A minibinder against a Chloroflexota spore coat protein

The site on this spore coat protein from a Chloroflexota bacterium posed a problem of mixed chemistry. Its helices presented leucine, isoleucine and valine side chains among glutamates and glutamines, while the adjoining loops added proline and arginines. A binder had to cover the nonpolar surface while leaving the charged groups access to water or a partner. All structures and binding outcomes here were computed, and none was measured.

The target sequence, possibly one domain of the protein, was: MTMQTATSSTQAIGSPISNEAYNVIAALQAKLEGLEAYRKYAQSDSNQQLWQQLTNLDTQAVNMLVDQLEQMAQNRQLRMRQPGQTT

The 90-residue starting binder was: SRRRRLSRRQRRIYGIIYRLIDRALDRFARRTGRASKVRYIKEVIRIIFSILIRYGVEVDNPAALLQIVFFLLGNPDDAEAFLEEFRRIS

Predicted starting complex, target first:
Amino acid sequence: MTMQTATSSTQAIGSPISNEAYNVIAALQAKLEGLEAYRKYAQSDSNQQLWQQLTNLDTQAVNMLVDQLEQMAQNRQLRMRQPGQTT
Amino acid sequence: SRRRRLSRRQRRIYGIIYRLIDRALDRFARRTGRASKVRYIKEVIRIIFSILIRYGVEVDNPAALLQIVFFLLGNPDDAEAFLEEFRRIS
Repeated sequence: MTMQTATSSTQAIGSPISNEAYNVIAALQAKLEGLEAYRKYAQSDSNQQLWQQLTNLDTQAVNMLVDQLEQMAQNRQLRMRQPGQTT
Repeated sequence: SRRRRLSRRQRRIYGIIYRLIDRALDRFARRTGRASKVRYIKEVIRIIFSILIRYGVEVDNPAALLQIVFFLLGNPDDAEAFLEEFRRIS
């Protein structure tokens, strides 16, 4: 009996998505972390207009990053190849 | 635009895993005091799972979705604390 793997064992073990998708996810996390911070700063100082303006800009950036993830999902670019999968 | 569809069973499994992750993150936040970190991580997780479901993105091993959470937590100590809470409720 022979065990066959169709996998390239050089793929990131246990990772369900591609490295390119992880870059977009990391950027999304950074923007959402920043938006949380702006919310707090706006509650605690007199520069509310600044924090609202930055919130508006970074919300647009979040939308771009989500759109990118959606495009990648639609184009089959989110997942890494796994054992037993065909290309 | 055309999208692949997950089966009803696959969508249910993703929903169960999402809810367990969400609940485990809340428990992690209470244990560690990292409420702010958890809030934005939960937003990222919600976005990712909605995309996986909407576009029918299959994974071979649903437990591998925890790797996304470990990535977002960003260090092994937080990942272990989260995993302890996840295992307690799963």

The binder's second helix lay against the target's helices, from around Glu36 to Gln74. The loop after it passed target Arg79, and the third helix met the target from Pro16 to Gln29. Each trial made a substitution in the incumbent, the best design up to that point.

Binding with p.Tyr55Arg was predicted to worsen. Tyr55, in the binder's second helix, had packed against target Glu70, Ala73 and Gln74. Arginine kept the latter contacts and formed a salt bridge with Glu70, but amid shifts elsewhere the backbone hydrogen bond from binder Glu58 to target Arg79 disappeared. An exposed ion pair may have been poor compensation for a broad, rigid ring.

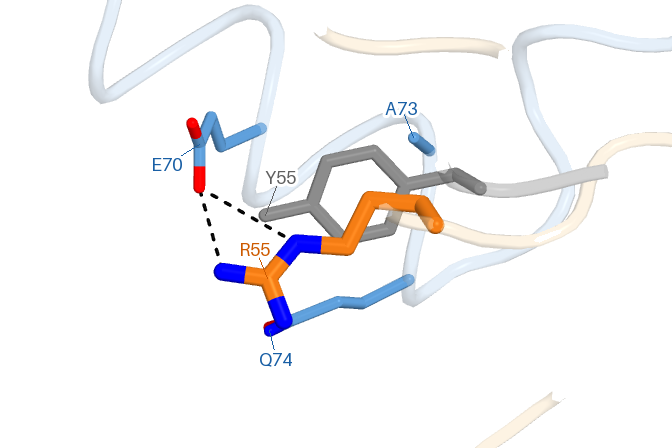
The p.Tyr55Arg site with target Glu70, Ala73 and Gln74, showing the old side chain in gray, the new in orange and target residues in blue. Here and below, any dashes link polar atoms that lie close in one sampled model; some don't hold up in repeat predictions, and the text doesn't count them.

Predicted affinity following p.Ala64Tyr stayed about level with the incumbent's. Ala64, in the third helix, had only grazed target Gly14 and Pro16, whereas tyrosine packed against Pro16 and Pro83. Binder Asp60 gained a hydrogen bond to the backbone of target Gln82, but binder Ile68 lost Pro16 and Arg4 lost target Arg76. The gains and losses may have cancelled, and alanine stayed.

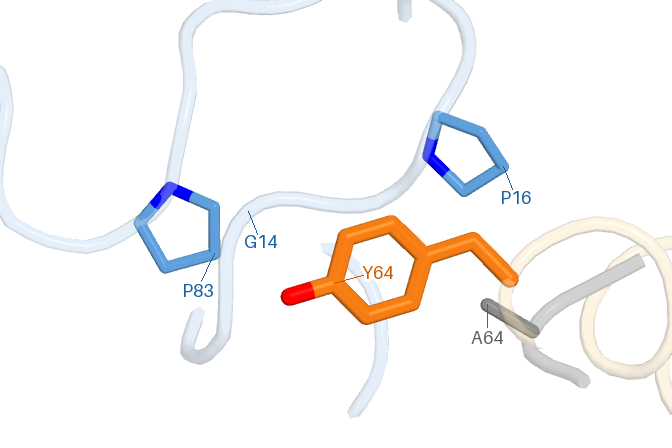
The p.Ala64Tyr site with target Gly14, Pro16 and Pro83.

Introducing p.Ile48Ala severely impaired modelled binding. Ile48 had reached from the second helix to target Ile25, and alanine made no steady contact with the target. Shortening the side chain probably left a gap between nonpolar surfaces that had fitted together.

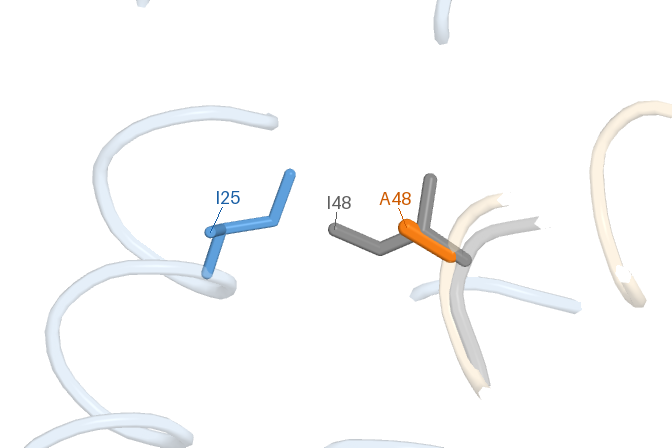
The p.Ile48Ala site with target Ile25.

The predicted consequence of p.Glu58Asn was stronger binding. In the binder's loop, Glu58 had made a backbone hydrogen bond to target Arg79. Asparagine only brushed that residue in this model, while binder Ile68 gained packing against target Tyr22. These contacts did not readily explain the gain, although a shorter, neutral residue may have suited the loop's conformation. This variant became the incumbent.

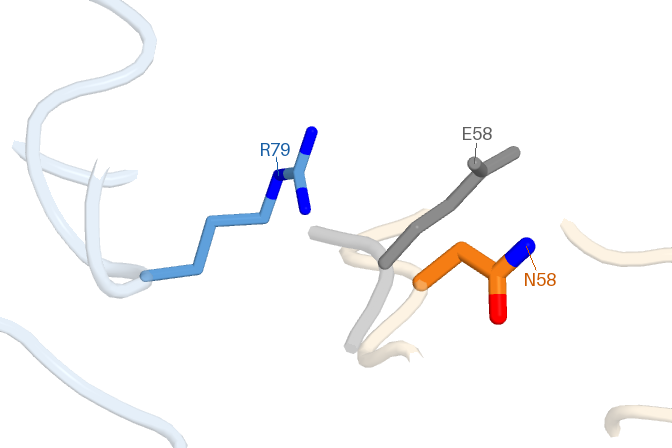
The p.Glu58Asn site with target Arg79.

When p.Arg3Glu was modelled, the stability of the complex was essentially unaffected. Neither residue, near the binder's amino terminus, made steady contact with the target, which probably explained why a full charge reversal mattered so little. Arg3 was retained.

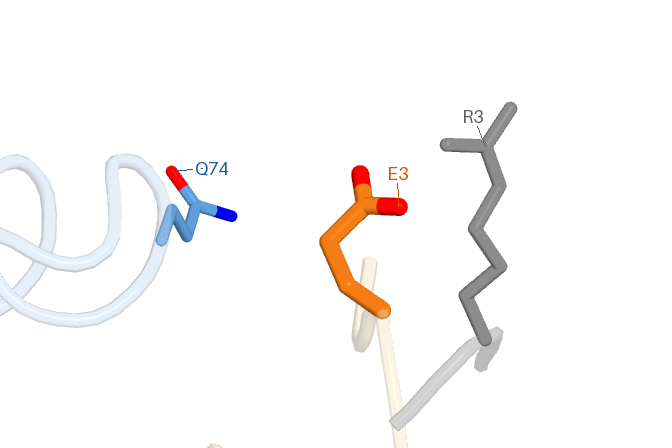
The p.Arg3Glu site with target Gln74.

The affinity of p.Ala64Tyr, now tried alongside Asn58, was estimated to be lower than the incumbent's. Tyrosine again replaced alanine's glancing contacts with packing on target Pro16, but this time without Pro83. Binder Leu65 lost Pro16, and hydrogen bonds from binder Arg4 to the backbone of target Ala73 and from binder Asp60 to target Gln82 disappeared. In both backgrounds, the ring seemed to gain Pro16 at a neighbour's expense.

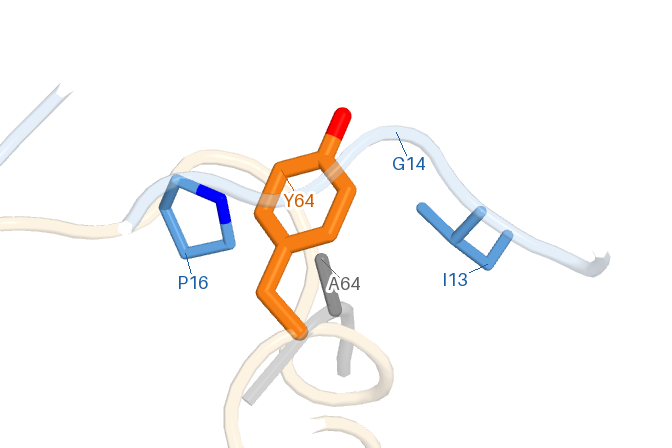
The p.Ala64Tyr site with target Ile13, Gly14 and Pro16.

Binding with p.Gln67Asp worsened in the prediction. Gln67, in the third helix, had packed on target Pro16, while aspartate barely reached Ser15, Pro16 and Tyr22. Binder Tyr40 also lost target Leu32, and Asp60 lost its bond to target Gln82. A short carboxylate is costly to strip of water, and here it apparently found no partner to repay that cost.

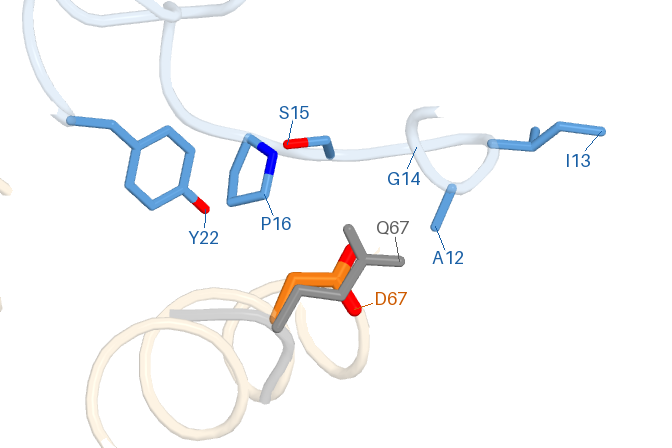
The p.Gln67Asp site with target Ser15, Pro16, Tyr22 and nearby residues.

Computed affinity following p.Ile51Arg fell far below the incumbent's. Ile51, in the second helix, had packed against target Leu69 and Glu70. With arginine, the binder could not be placed reliably, so no new contacts could be assigned. Despite the nearby glutamate, a long, charged side chain was probably ill suited to covering Leu69.

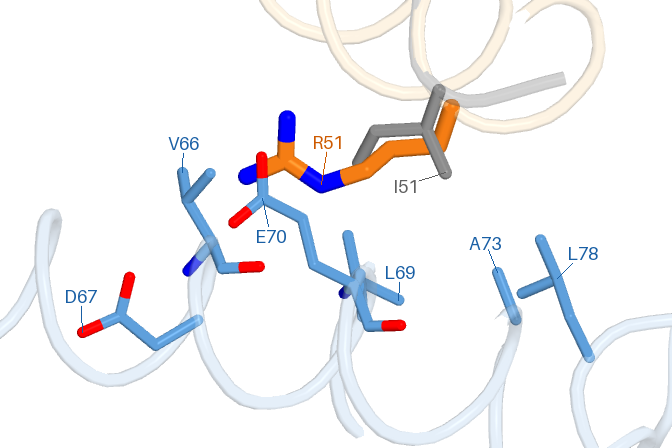
The p.Ile51Arg variant laid onto the earlier design's pose, with target Val66, Leu69, Glu70 and nearby residues.

Once introduced, p.Ile47Leu impaired predicted binding. From the second helix, Ile47 had contacted both Leu28 and Val66 of the target, but leucine kept only Val66. Binder Tyr40 and Glu43 also lost their packing on target Leu32. Since these isomers differ in where they branch, the result suggested that shape mattered here as well as hydrophobicity.

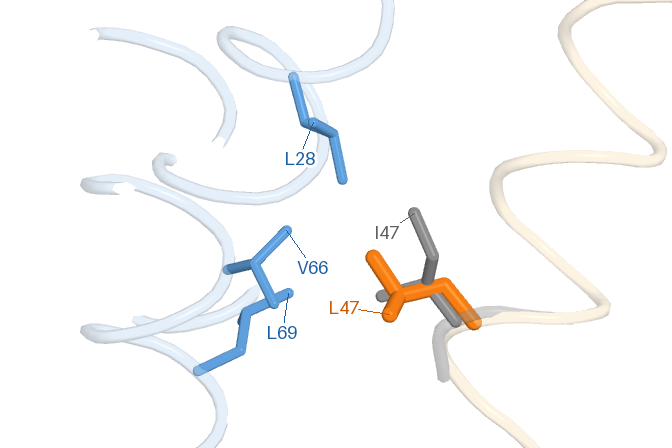
The p.Ile47Leu site with target Leu28, Val66 and Leu69.

The computed consequence of p.Leu72Phe was greatly weakened binding. Leu72, in the third helix, had packed against target Gln29 and hydrogen-bonded to it through the backbone. The phenylalanine variant gave no trustworthy binding arrangement. A rigid ring may have been too bulky to permit that close approach.

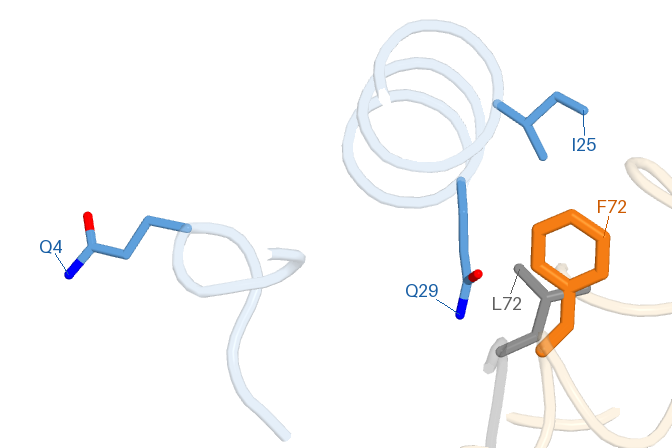
The p.Leu72Phe site with target Gln4, Ile25 and Gln29.

When p.Phe71Trp was modelled, the complex was destabilized. Phe71, also in the third helix, had lain against target Thr10, Tyr22, Ile25 and Ala26, and tryptophan kept all but Thr10. Farther away, binder Val44 lost target Leu28, Val57 lost Arg79 and Asp60 lost Gln82, although binder Arg39 gained packing on target Glu36. The larger indole may have nudged the binder out of position.

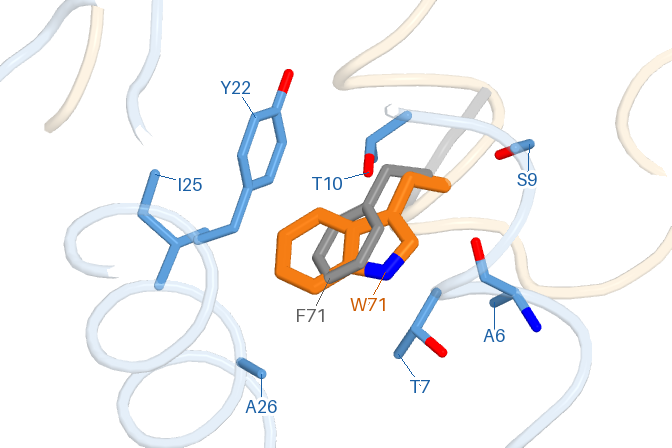
The p.Phe71Trp site with target Thr10, Tyr22, Ile25, Ala26 and nearby residues.

The p.Leu72Met variant's affinity was estimated to be close to the incumbent's. Methionine preserved leucine's packing and backbone hydrogen bond with target Gln29 and also reached Ile25, while binder Val44 lost Gln29 and Ile47 lost target Leu28. Its flexible chain could presumably adapt where phenylalanine could not. With no clear gain, Leu72 stayed.

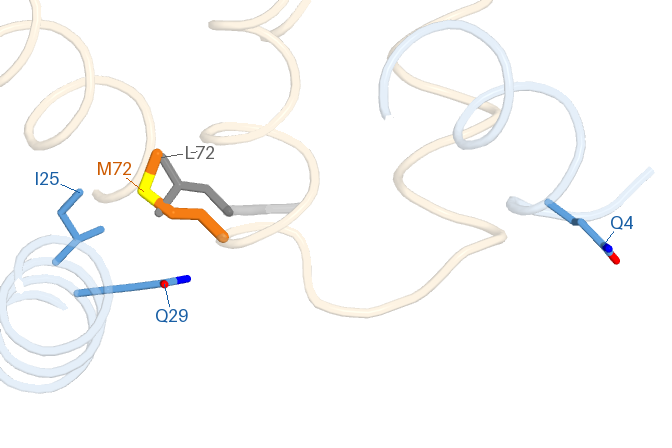
The p.Leu72Met site with target Gln4, Ile25 and Gln29.

Predicted binding with p.Gln67Arg held steady. Like glutamine, arginine packed on target Pro16, and it added packing on Ile13 and a hydrogen bond to the backbone of Thr10. Those additions involved the target's amino-terminal stretch, which may have been too mobile to reward them. Gln67 was kept.

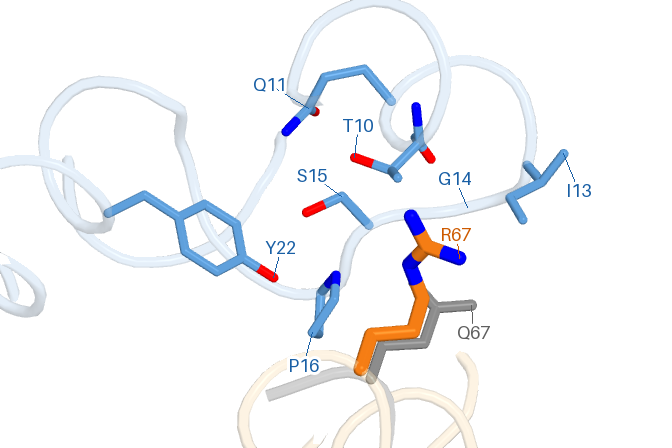
The p.Gln67Arg site with target Thr10, Ile13, Pro16 and nearby residues.

Modelled affinity following p.Leu52Lys decreased sharply from the incumbent's. Leu52, in the second helix, had only skimmed target Leu78, yet the lysine variant could not be positioned with confidence. So slight a contact hardly explained the loss. Leucine may have supported the binder's own core, or lysine may have brought a charge into nonpolar surroundings.

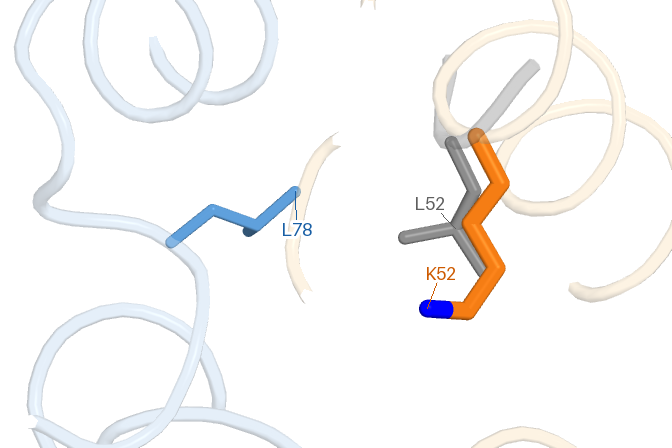
The p.Leu52Lys variant laid onto the earlier design's pose, with target Leu78.

In this binder, p.Ser36Ile was predicted to impair binding heavily. Serine and isoleucine, early in the second helix, both made only marginal contact with target Glu36 and Lys40, and the one change elsewhere was the loss of binder Asp60's bond to target Gln82. The contacts did not account for so large an effect. A bulky, beta-branched residue may have disturbed the start of the helix, where serine often fits well.

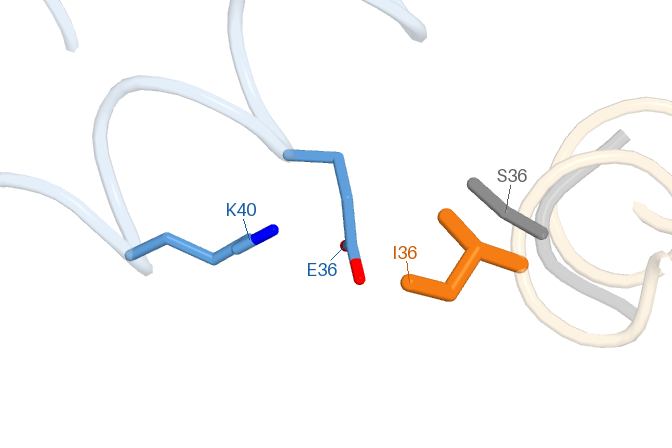
The p.Ser36Ile site with target Glu36 and Lys40.

For p.Tyr40Ile, the predicted consequence was strengthened binding. Tyr40, in the second helix, had packed against target Gln29, Leu32 and Glu33 and hydrogen-bonded to Glu33. Isoleucine gave up that bond and Gln29, packing instead on Leu32, Glu33 and Glu36, while binder Val44 lost target Leu28. A compact aliphatic group may have sat better against Leu32 and the glutamates' methylene groups. This variant, carrying Asn58 and Ile40, became the incumbent.

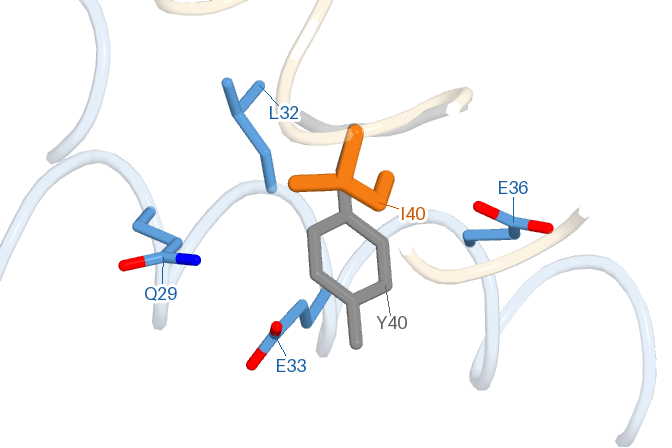
The p.Tyr40Ile site with target Gln29, Leu32, Glu33 and Glu36.

When p.Gln67Thr was modelled, the complex remained about as stable. Threonine exchanged glutamine's packing on target Pro16 for a hydrogen bond to Tyr22. Taken with the arginine and aspartate trials, this suggested that the position could use either contact, and that aspartate had suffered from its charge or from making neither. Gln67 remained.

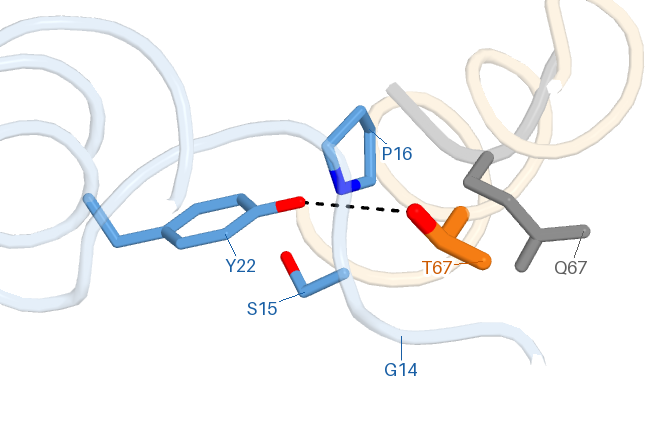
The p.Gln67Thr site with target Gly14, Ser15, Pro16 and Tyr22.

The estimated affinity of p.Asn58Gln was similar to the incumbent's. In the incumbent's model, Asn58 now showed a backbone hydrogen bond to target Arg79, and glutamine preserved it. Because glutamine is as long as glutamate, the earlier gain at this position more likely came from removing the charge than from shortening the side chain. Asn58 stayed.

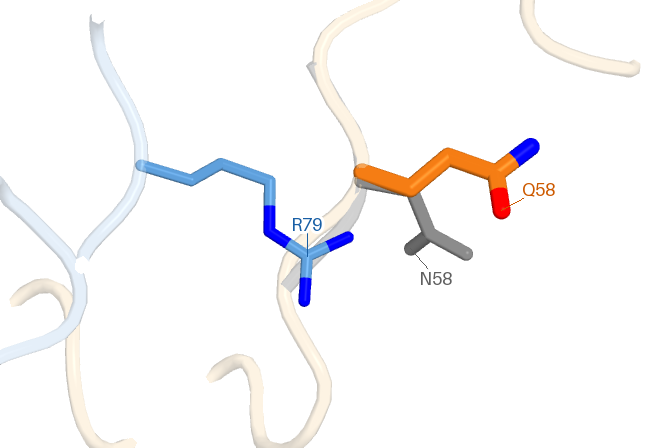
The p.Asn58Gln site with target Arg79.

Binding with p.Val59Trp was expected to hold. Val59, in the binder's loop, had packed on target Pro16, whereas tryptophan lay against Ile17, Leu78 and Arg79. Binder Val44 regained target Leu28 and Ile68 gained Ile25, but Ala64 lost Pro16. The loop apparently had room for a large ring, which redistributed the packing without clear benefit, so valine was retained.

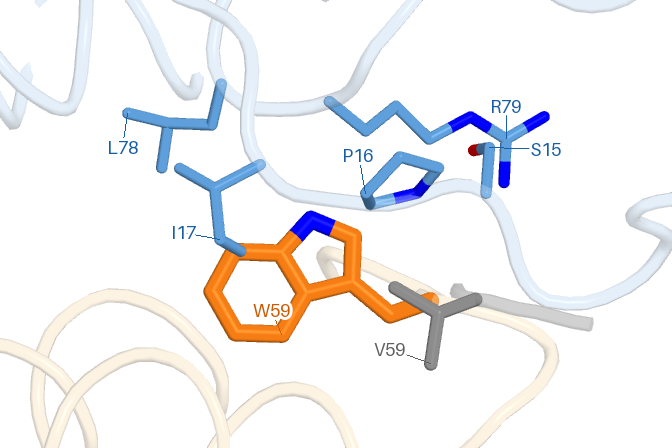
The p.Val59Trp site with target Ser15, Pro16, Ile17, Leu78 and Arg79.

The best design overall carried p.Tyr40Ile + p.Glu58Asn. It had a confidently modelled interface and was predicted to bind far better than the starting binder.

Its sequence was: SRRRRLSRRQRRIYGIIYRLIDRALDRFARRTGRASKVRIIKEVIRIIFSILIRYGVNVDNPAALLQIVFFLLGNPDDAEAFLEEFRRIS

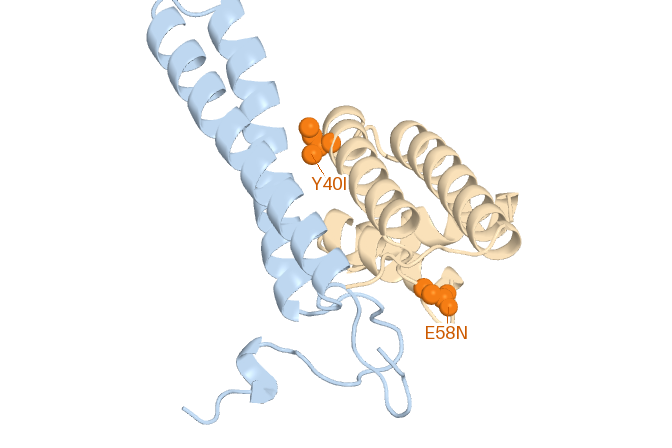
The whole final complex, with the target in pale blue, the binder in pale orange and the side chains that differ from the start as orange spheres.

Against this target, the predictions favored closely fitted aliphatic side chains along the binder's second helix: Ile40 on target Leu32, Ile47 between Leu28 and Val66, Ile48 on Ile25, and Ile51 on Leu69 and Glu70. They preferred the ring of binder Tyr55 over target Glu70, Ala73 and Gln74 to a salt-bridging arginine. In the third helix, they favored Phe71 against target Tyr22, Ile25 and Ala26, with leucine or methionine at position 72 beside target Gln29. A neutral amide suited binder position 58 near target Arg79, and Ser36 and Leu52 were worth keeping even where their contacts looked slight.

The models allowed more freedom at binder positions 3, 59 and 67, though extra contacts at the latter two brought no clear gain. What they disfavored was positive charge at 51 or 52, acidic residues at 58 or 67, alanine at 48, leucine at 47, isoleucine at 36, and larger rings at 71 and 72 or, alongside Asn58, at 64. Above all, they favored nonpolar side chains of the right size and shape for the target's helices.